The target was a DUF7659 family protein from Staphylococcus epidermidis.

Target sequence: MEKTIAEMKERHREEINNLPMAFAFNNKQLQEGLEKLSASKDEVVGIGAGGFMKKEDVHLLNDTLLRHEKELKLLKNN

Starting nanobody binder, numbered sequentially along the chain: QVQLVETGGGLVQAGGSLRLSCAASGRSISLFHMAWFRQAPGTEREFVALILFNGKTHYADSVKGRFVISRDNDKNMAYLQMNSLKSEDTAIYYCGAVRLNVGPYKTPDESMSYWGQGTQVTVSS

Backbone model:
């Protein structure tokens, strides 16, 4: 566990950035995102504001956010 | 339930700068995507800039390189720094927000659950 909140937030940003998500504002970007995720349109769900990810990977997002919340609480309480 | 209030609009000469602020209340915005839109008279509301919950940004081509969206989750704020303003930037600017959710794919314009009242930006020649 990091010694500072700033160091922990940097790791949290990197972990979020590595999640299997894609973004699209138009059909071209949608097709590029589906290719990036190796998915067909019916295998993905939206995550808001043009974002999407594979249905099977949604747990990775949820688990990561929950862990980040717990880690920040531990560091702030230490 | 989130309330959004925009500030920082006004009259500015072409080539000038303004910084818009969007103050959120009711809930923390840390898991929200935040966006700015604008609407000039007689036109449809158009997308300007988006900052995702994770800090990644996207811009309309018409403002890329001139506008910078940012967020400060600790202060529950989003910002739009507008530089090198042009007369065609004249519009009412609206802040929008949507919580990270799982559901049907939607564009940023279709996604926003909360809107501010808007702030007028007028760019004079």
């Amino acid at each position: 566990m990091e010694k500072t909140i700033a160091e922990m937030k940097e790791r949290h940003r990197e972990e979020i950035n590595n999640l299997p998500m894609a973004f699209a504002f138009n059909n071209k970007q949608l097709q590029e995102g589906l290719e990036k995720l190796s998915a067909s349109k019916d295998e993905v769900v939206g995550i808001g504001a043009g974002g999407f990810m594979k249905k099977e990977d949604v747990h990775l997002l949820n688990d990561t956010l929950l862990r980040h919340e717990k880690e920040l609480k531990l560091l702030k309480n230490n | 339930q989130v309330q959004l209030v925009e500030t920082g609009g006004g009259l500015v000469q072409a080539g000038g700068s303004l910084r818009l602020s969007c103050a959120a209340s009711g809930r923390s915005i840390s898991l929200f995507h935040m966006a700015w839109f604008r609407q000039a008279p007689g036109t449809e509301r158009e997308f300007v800039a988006l900052i995702l919950f994770n800090g990644k940004t996207h811009y309309a081509d018409s403002v890329k390189g001139r506008f910078v969206i940012s967020r400060d989750n600790d202060k529950n704020m989003a910002y739009l720094q507008m530089n090198s303003l042009k007369s065609e930037d004249t519009a009412i600017y609206y802040c929008g927000a949507v919580r990270l959710n799982v559901g049907p794919y939607k564009t940023p314009d279709e996604s926003m659950s909360y809107w501010g009242q808007g702030t007028q930006v007028t760019v004079s020649s």

All structures and binding outcomes were computed, and none was tested by experiment.

## Step 1: Leu100

The starting design, as the initial parent, received phenylalanine in place of Leu100, a CDR3 residue that touched target Ile47 and Leu61. In the model, the swap seemed to disfavor complex formation and was dropped. The ring kept Leu61 and reached target Leu65 but lost Ile47, suggesting that leucine fitted better between strand and helix.

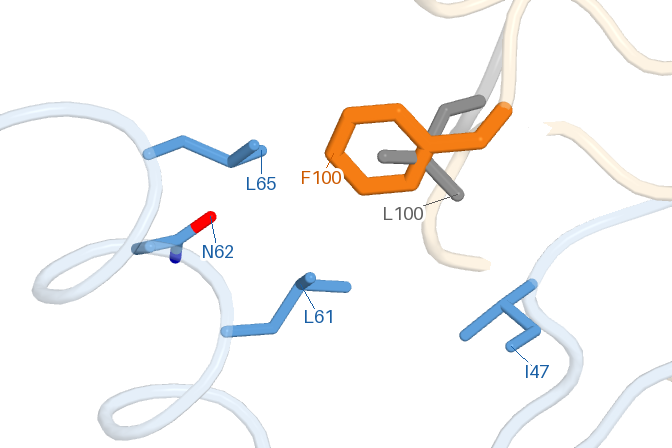
Phenylalanine (orange) in place of binder Leu100 (gray), with target Ile47, Leu61, Asn62 and Leu65 (blue). Each close-up shows one of several predicted models, with close polar atoms joined by dashes; the discussion ignores those that don't recur across predictions.

## Step 2: Gly103

Proline was put in place of CDR3 Gly103, whose backbone hydrogen-bonded to that of target Gly46. Predicted affinity was far lower, and the parent stayed. The variant could not be placed reliably; proline's rigid ring and missing amide hydrogen may have prevented backbone pairing.

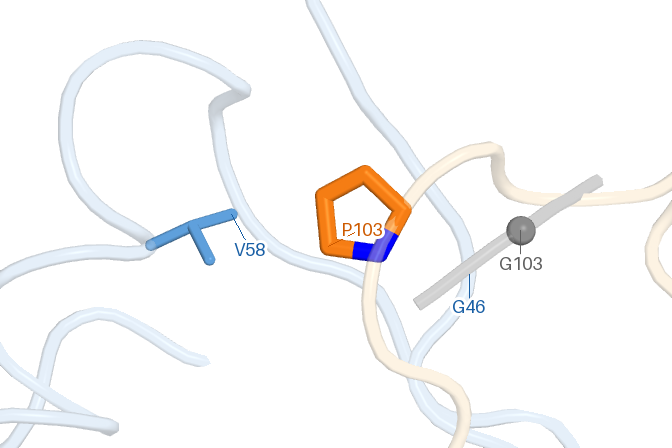
Proline in place of Gly103, overlaid on the parent's pose beside target Gly46 and Val58.

## Step 3: Phe53

Serine was tried in place of CDR2 Phe53, which rested against target Ile16. Applied to the parent, the swap was predicted to disfavor binding strongly and was discarded. No dependable pose emerged, but a small polar group probably could not replace the ring's hydrophobic contact.

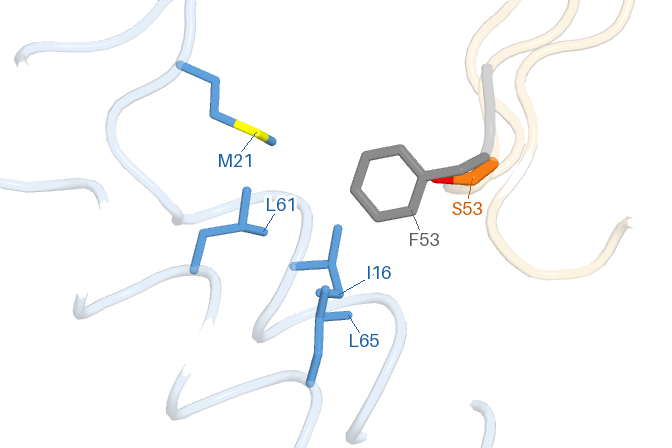
Serine in place of Phe53, overlaid on the parent's pose near target Ile16, Met21, Leu61 and Leu65.

## Step 4: Gly103

Isoleucine went in place of binder Gly103, the backbone partner of target Gly46. Modeled binding was judged far worse, so glycine remained. The hydrogen bond survived, leaving the loss unexplained by contacts. Together with proline, this suggested a need for glycine's small size or backbone freedom.

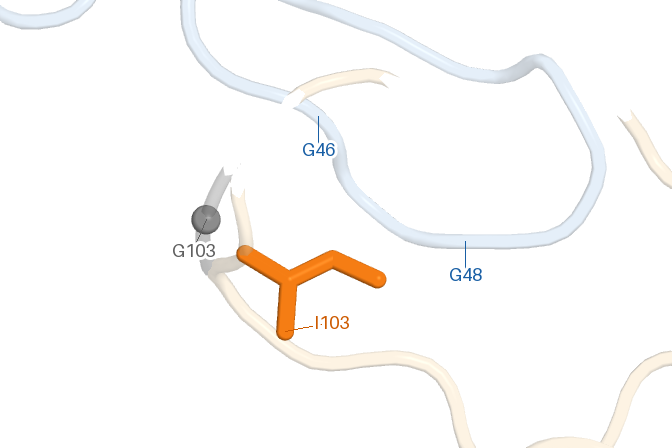
Isoleucine in place of Gly103, with target Gly46 and Gly48.

## Step 5: His33

Phenylalanine was introduced in place of CDR1 His33, which hydrogen-bonded to the target's Ile47 backbone and touched Gly48 and Ala49. The variant was expected to gain affinity and became the parent.

The ring gave up the hydrogen bond but contacted target Phe23, Ile47, Gly48 and Ala49. Binder Leu50 also reached Phe23, and binder Asn54 gained packing and a hydrogen bond with target Arg13. This largely nonpolar patch apparently suited a nonpolar ring.

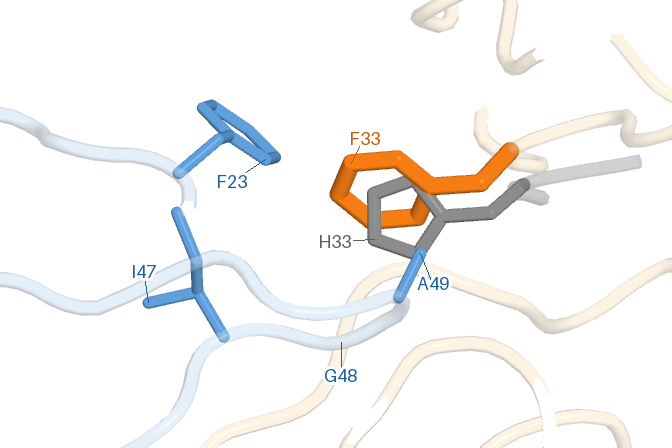
Phenylalanine in place of His33, with target Phe23, Ile47, Gly48 and Ala49.

## Step 6: Lys56

Arginine was tested in place of CDR2 Lys56, which grazed target Asn17. The computed outcome was flat for binding, and lysine stayed. Arginine lay near the like-charged target Lys36, with no evident net cost.

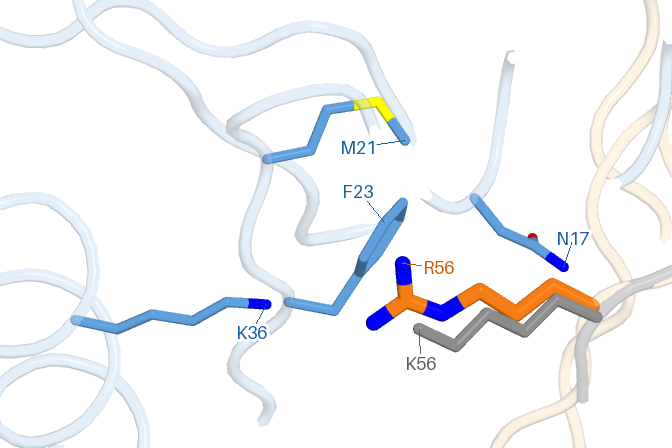
Arginine in place of Lys56, with target Asn17, Met21, Phe23 and Lys36.

## Step 7: Asn101 and Pro108

CDR3 received serine in place of Asn101 and alanine in place of Pro108. Asn101 had paired its backbone with target Ile47, while Pro108 touched target Phe25, Ala49 and Gly50. Relative to the parent, the pair seemed to favor complex formation in the model, and both were carried forward.

Ser101 kept the backbone bond, and Ala108 retained Phe25 and Ala49. Binder Leu100 lost target Leu61, and hydrogen bonds to target Ala24 and Gly50 disappeared. The contacts thus did not explain the gain, and neither swap could be credited alone.

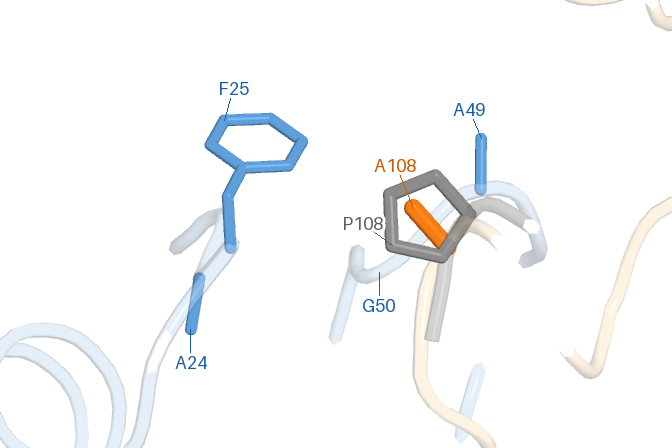
Alanine in place of Pro108, with target Ala24, Phe25, Ala49 and Gly50.

## Step 8: Ser111

Phenylalanine went in place of CDR3 Ser111, which hydrogen-bonded to the target's Ala49 backbone. Predicted affinity was much lower than the parent's, and serine was retained. The ring covered target Gly48 to Gly50 without that bond, while binder Phe33 lost target Ile47 and Gly48. The added bulk probably disturbed neighboring packing.

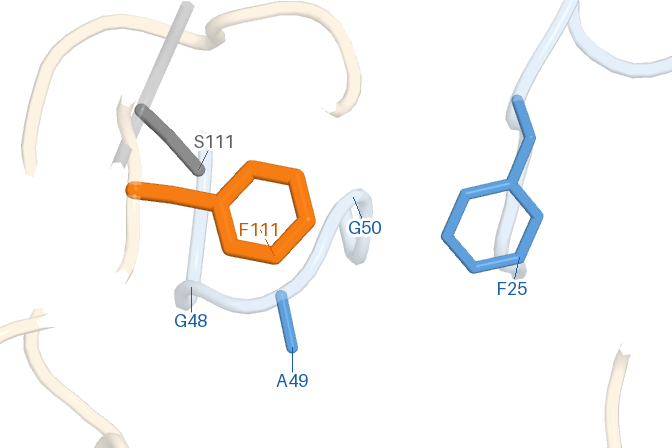
Phenylalanine in place of Ser111, with target Phe25, Gly48, Ala49 and Gly50.

## Step 9: Lys56

Arginine was again put in place of binder Lys56, which now lay against target Asn17. On this parent, the swap was predicted to be binding-neutral and was not kept. Arginine preserved both the contact and the positive charge, which likely explained the similarity, although it sat near target Lys36.

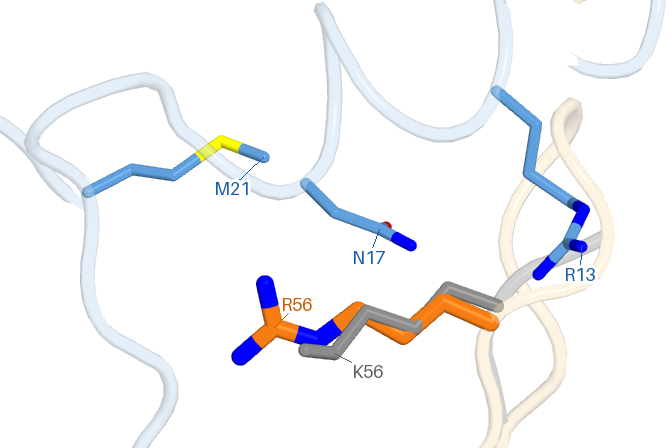
Arginine in place of Lys56, with target Arg13, Asn17 and Met21.

## Step 10: His58

Valine was tried in place of CDR2 His58, which contacted target Phe23 and Phe25. Computed binding was judged far worse, and the parent stood. Valine reached only Phe25 and was presumably too short to span both aromatic rings.

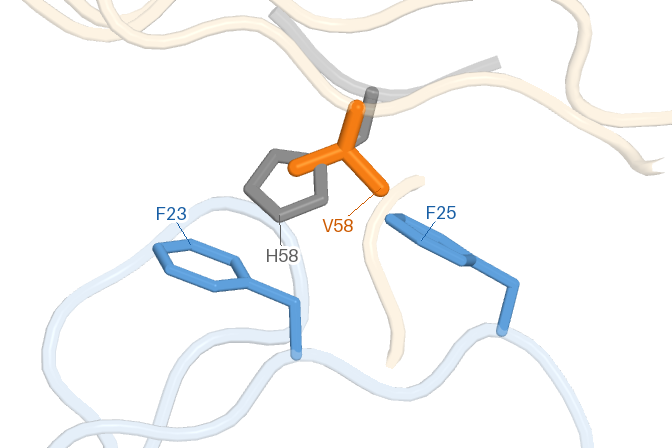
Valine in place of His58, with target Phe23 and Phe25.

## Step 11: Phe33 and Val102

This step combined asparagine in place of CDR1 Phe33 with leucine in place of CDR3 Val102. Phe33 had covered target Phe23 and Ile47 to Ala49, and Val102 had touched target Val45 and Val58. The variant was expected to lose much affinity and was rejected.

Of those partners, Asn33 kept only Ala49 and Leu102 only Val58. Reduced hydrophobic packing at either site could have been responsible.

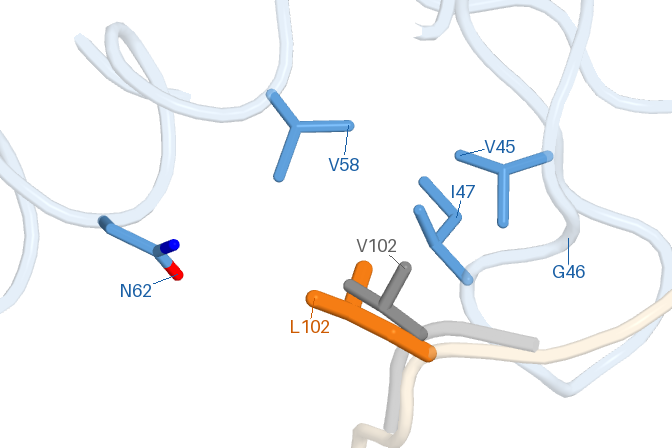
Leucine in place of Val102, with target Val45, Gly46, Ile47, Val58 and Asn62.

## Step 12: Phe33

Tyrosine went in place of binder Phe33, which lay on target Phe23 and Ile47 to Ala49. The computed outcome was negative for binding, so phenylalanine stayed.

Tyrosine kept these contacts and hydrogen-bonded to the Ile47 backbone, but binder Ser101 lost its own bond to that residue. The hydroxyl may have disrupted backbone pairing. As with histidine, a hydrogen-bonding ring fared worse here than a nonpolar one.

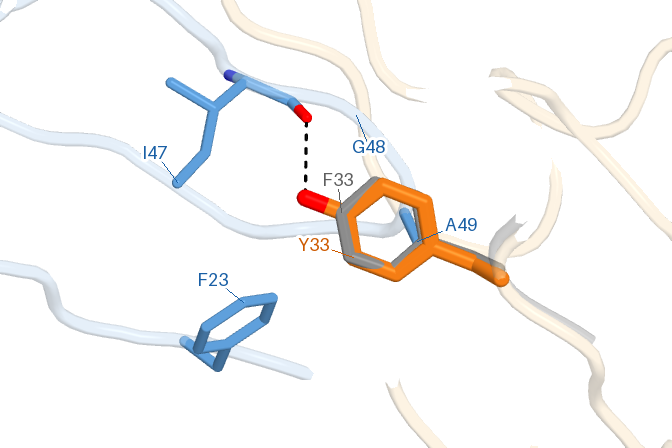
Tyrosine in place of Phe33, with target Phe23, Ile47, Gly48 and Ala49.

## Step 13: Asn54

Tryptophan was introduced in place of CDR2 Asn54, which touched target Arg13 and Ile16 and hydrogen-bonded to target Asn17 and the Arg13 backbone. The modeled swap appeared to favor complex formation, and the variant became the parent.

Tryptophan lost the bond to Arg13 but kept the other interactions and reached target Met21. Binder Phe53 shifted from target Ile16 to Leu65, and binder Leu100 regained target Leu61, while binder Phe33 lost target Phe23 and Ile47. The broad indole probably helped by covering more surface while still offering a hydrogen bond.

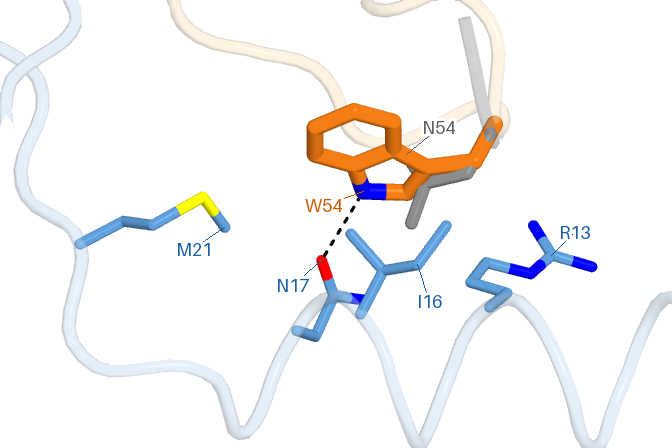
Tryptophan in place of Asn54, with target Arg13, Ile16, Asn17 and Met21.

## Step 14: Met112

Leucine was tested in place of CDR3 Met112, which contacted target Ala49. Predicted affinity was similar to the parent's, and methionine remained. Leucine only brushed Ala49, so either that contact mattered little or new contacts elsewhere compensated.

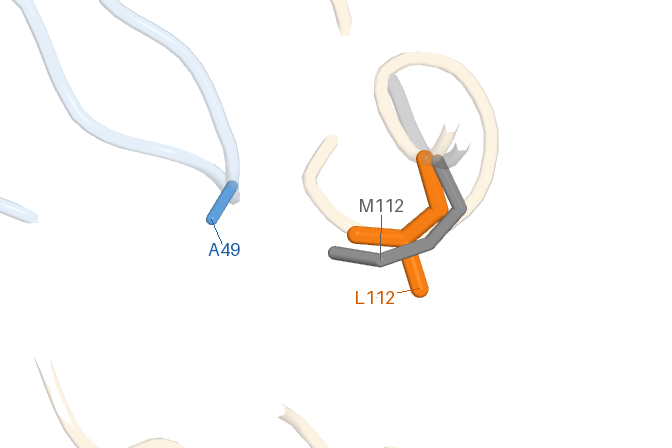
Leucine in place of Met112, with target Ala49.

## Step 15: His58

Phenylalanine was put in place of binder His58, the neighbor of target Phe23 and Phe25. Applied to the parent, the swap was modeled as binding-neutral and was not adopted. Both contacts persisted, unlike with valine, suggesting that a flat ring mattered more than histidine's polarity.

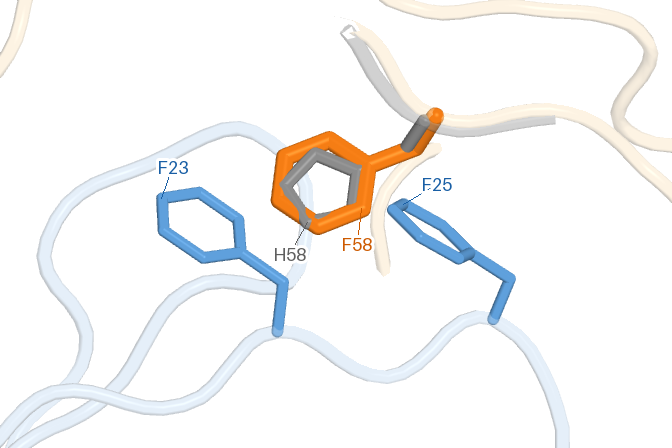
Phenylalanine in place of His58, with target Phe23 and Phe25.

## Step 16: Phe53 and Leu100

The binder received leucine in place of Phe53 and glycine in place of Leu100, residues that had touched target Leu65 and Leu61, respectively. Predicted binding was judged far worse than the parent's, and both swaps were dropped.

Leu53 scarcely reached Leu65, Gly100 only grazed target Ile47, and binder Trp54 lost target Arg13. The smaller residues likely left the hydrophobic helix face uncovered, though their effects could not be separated.

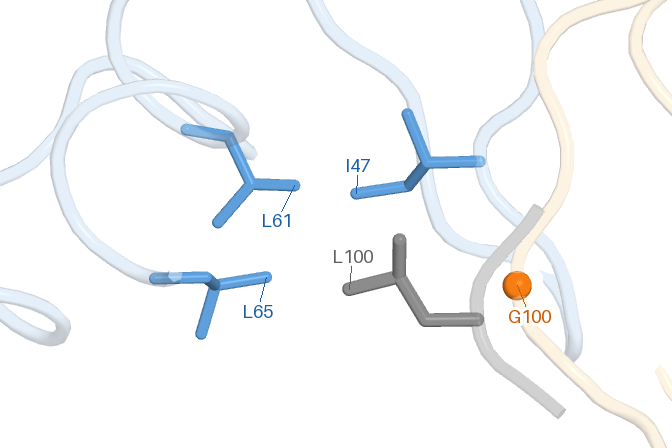
Glycine in place of Leu100, with target Ile47, Leu61 and Leu65.

## Step 17: Lys56

Arginine was retried in place of binder Lys56, now in marginal contact with target Asn17. The computed effect on binding was flat, leaving the parent unchanged. Arginine again approached target Lys36 and apparently offered no advantage over lysine.

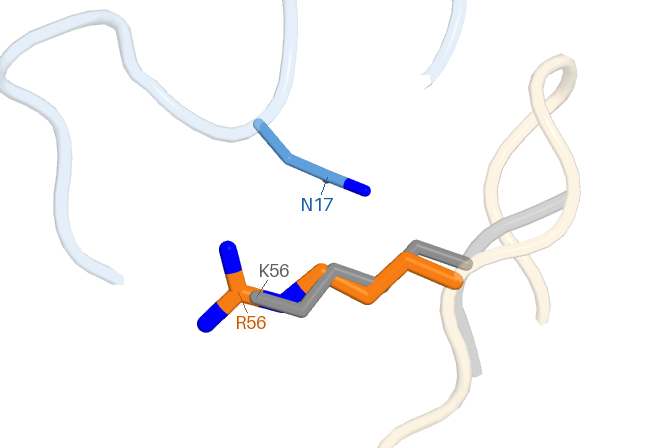
Arginine in place of Lys56, with target Asn17.

## Resulting design

The best design came from step 13 and was predicted to bind far better than the start. It carried phenylalanine in place of His33, tryptophan in place of Asn54, serine in place of Asn101 and alanine in place of Pro108.

Final sequence: QVQLVETGGGLVQAGGSLRLSCAASGRSISLFFMAWFRQAPGTEREFVALILFWGKTHYADSVKGRFVISRDNDKNMAYLQMNSLKSEDTAIYYCGAVRLSVGPYKTADESMSYWGQGTQVTVSS

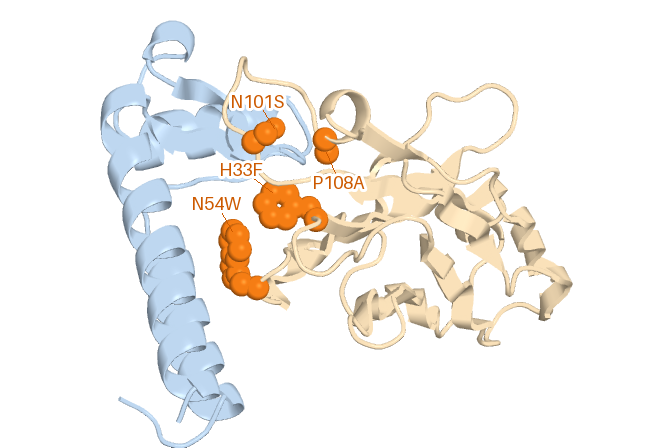
The final complex, with the target pale blue, the binder pale orange and side chains differing from the start as orange spheres.

The predictions favored a binder that paired its backbone at positions 101 and 103 with target Ile47 and Gly46 and surrounded that pairing with hydrophobic packing. In CDR3, this meant glycine at 103, a small hydrogen-bonding serine at 111 and aliphatic residues at 100 and 102, with Ser101 and Ala108 supported only as a pair. Elsewhere the binder did best with rings: phenylalanine at 33 and 53, tryptophan at 54, and histidine or phenylalanine at 58 across target Phe23 and Phe25.

Conservative swaps at binder positions 56 and 112 made little predicted difference. The models disfavored bulk or rigidity at 103, phenylalanine at 100 or 111, polar groups at 33 and small side chains at 53 or 58.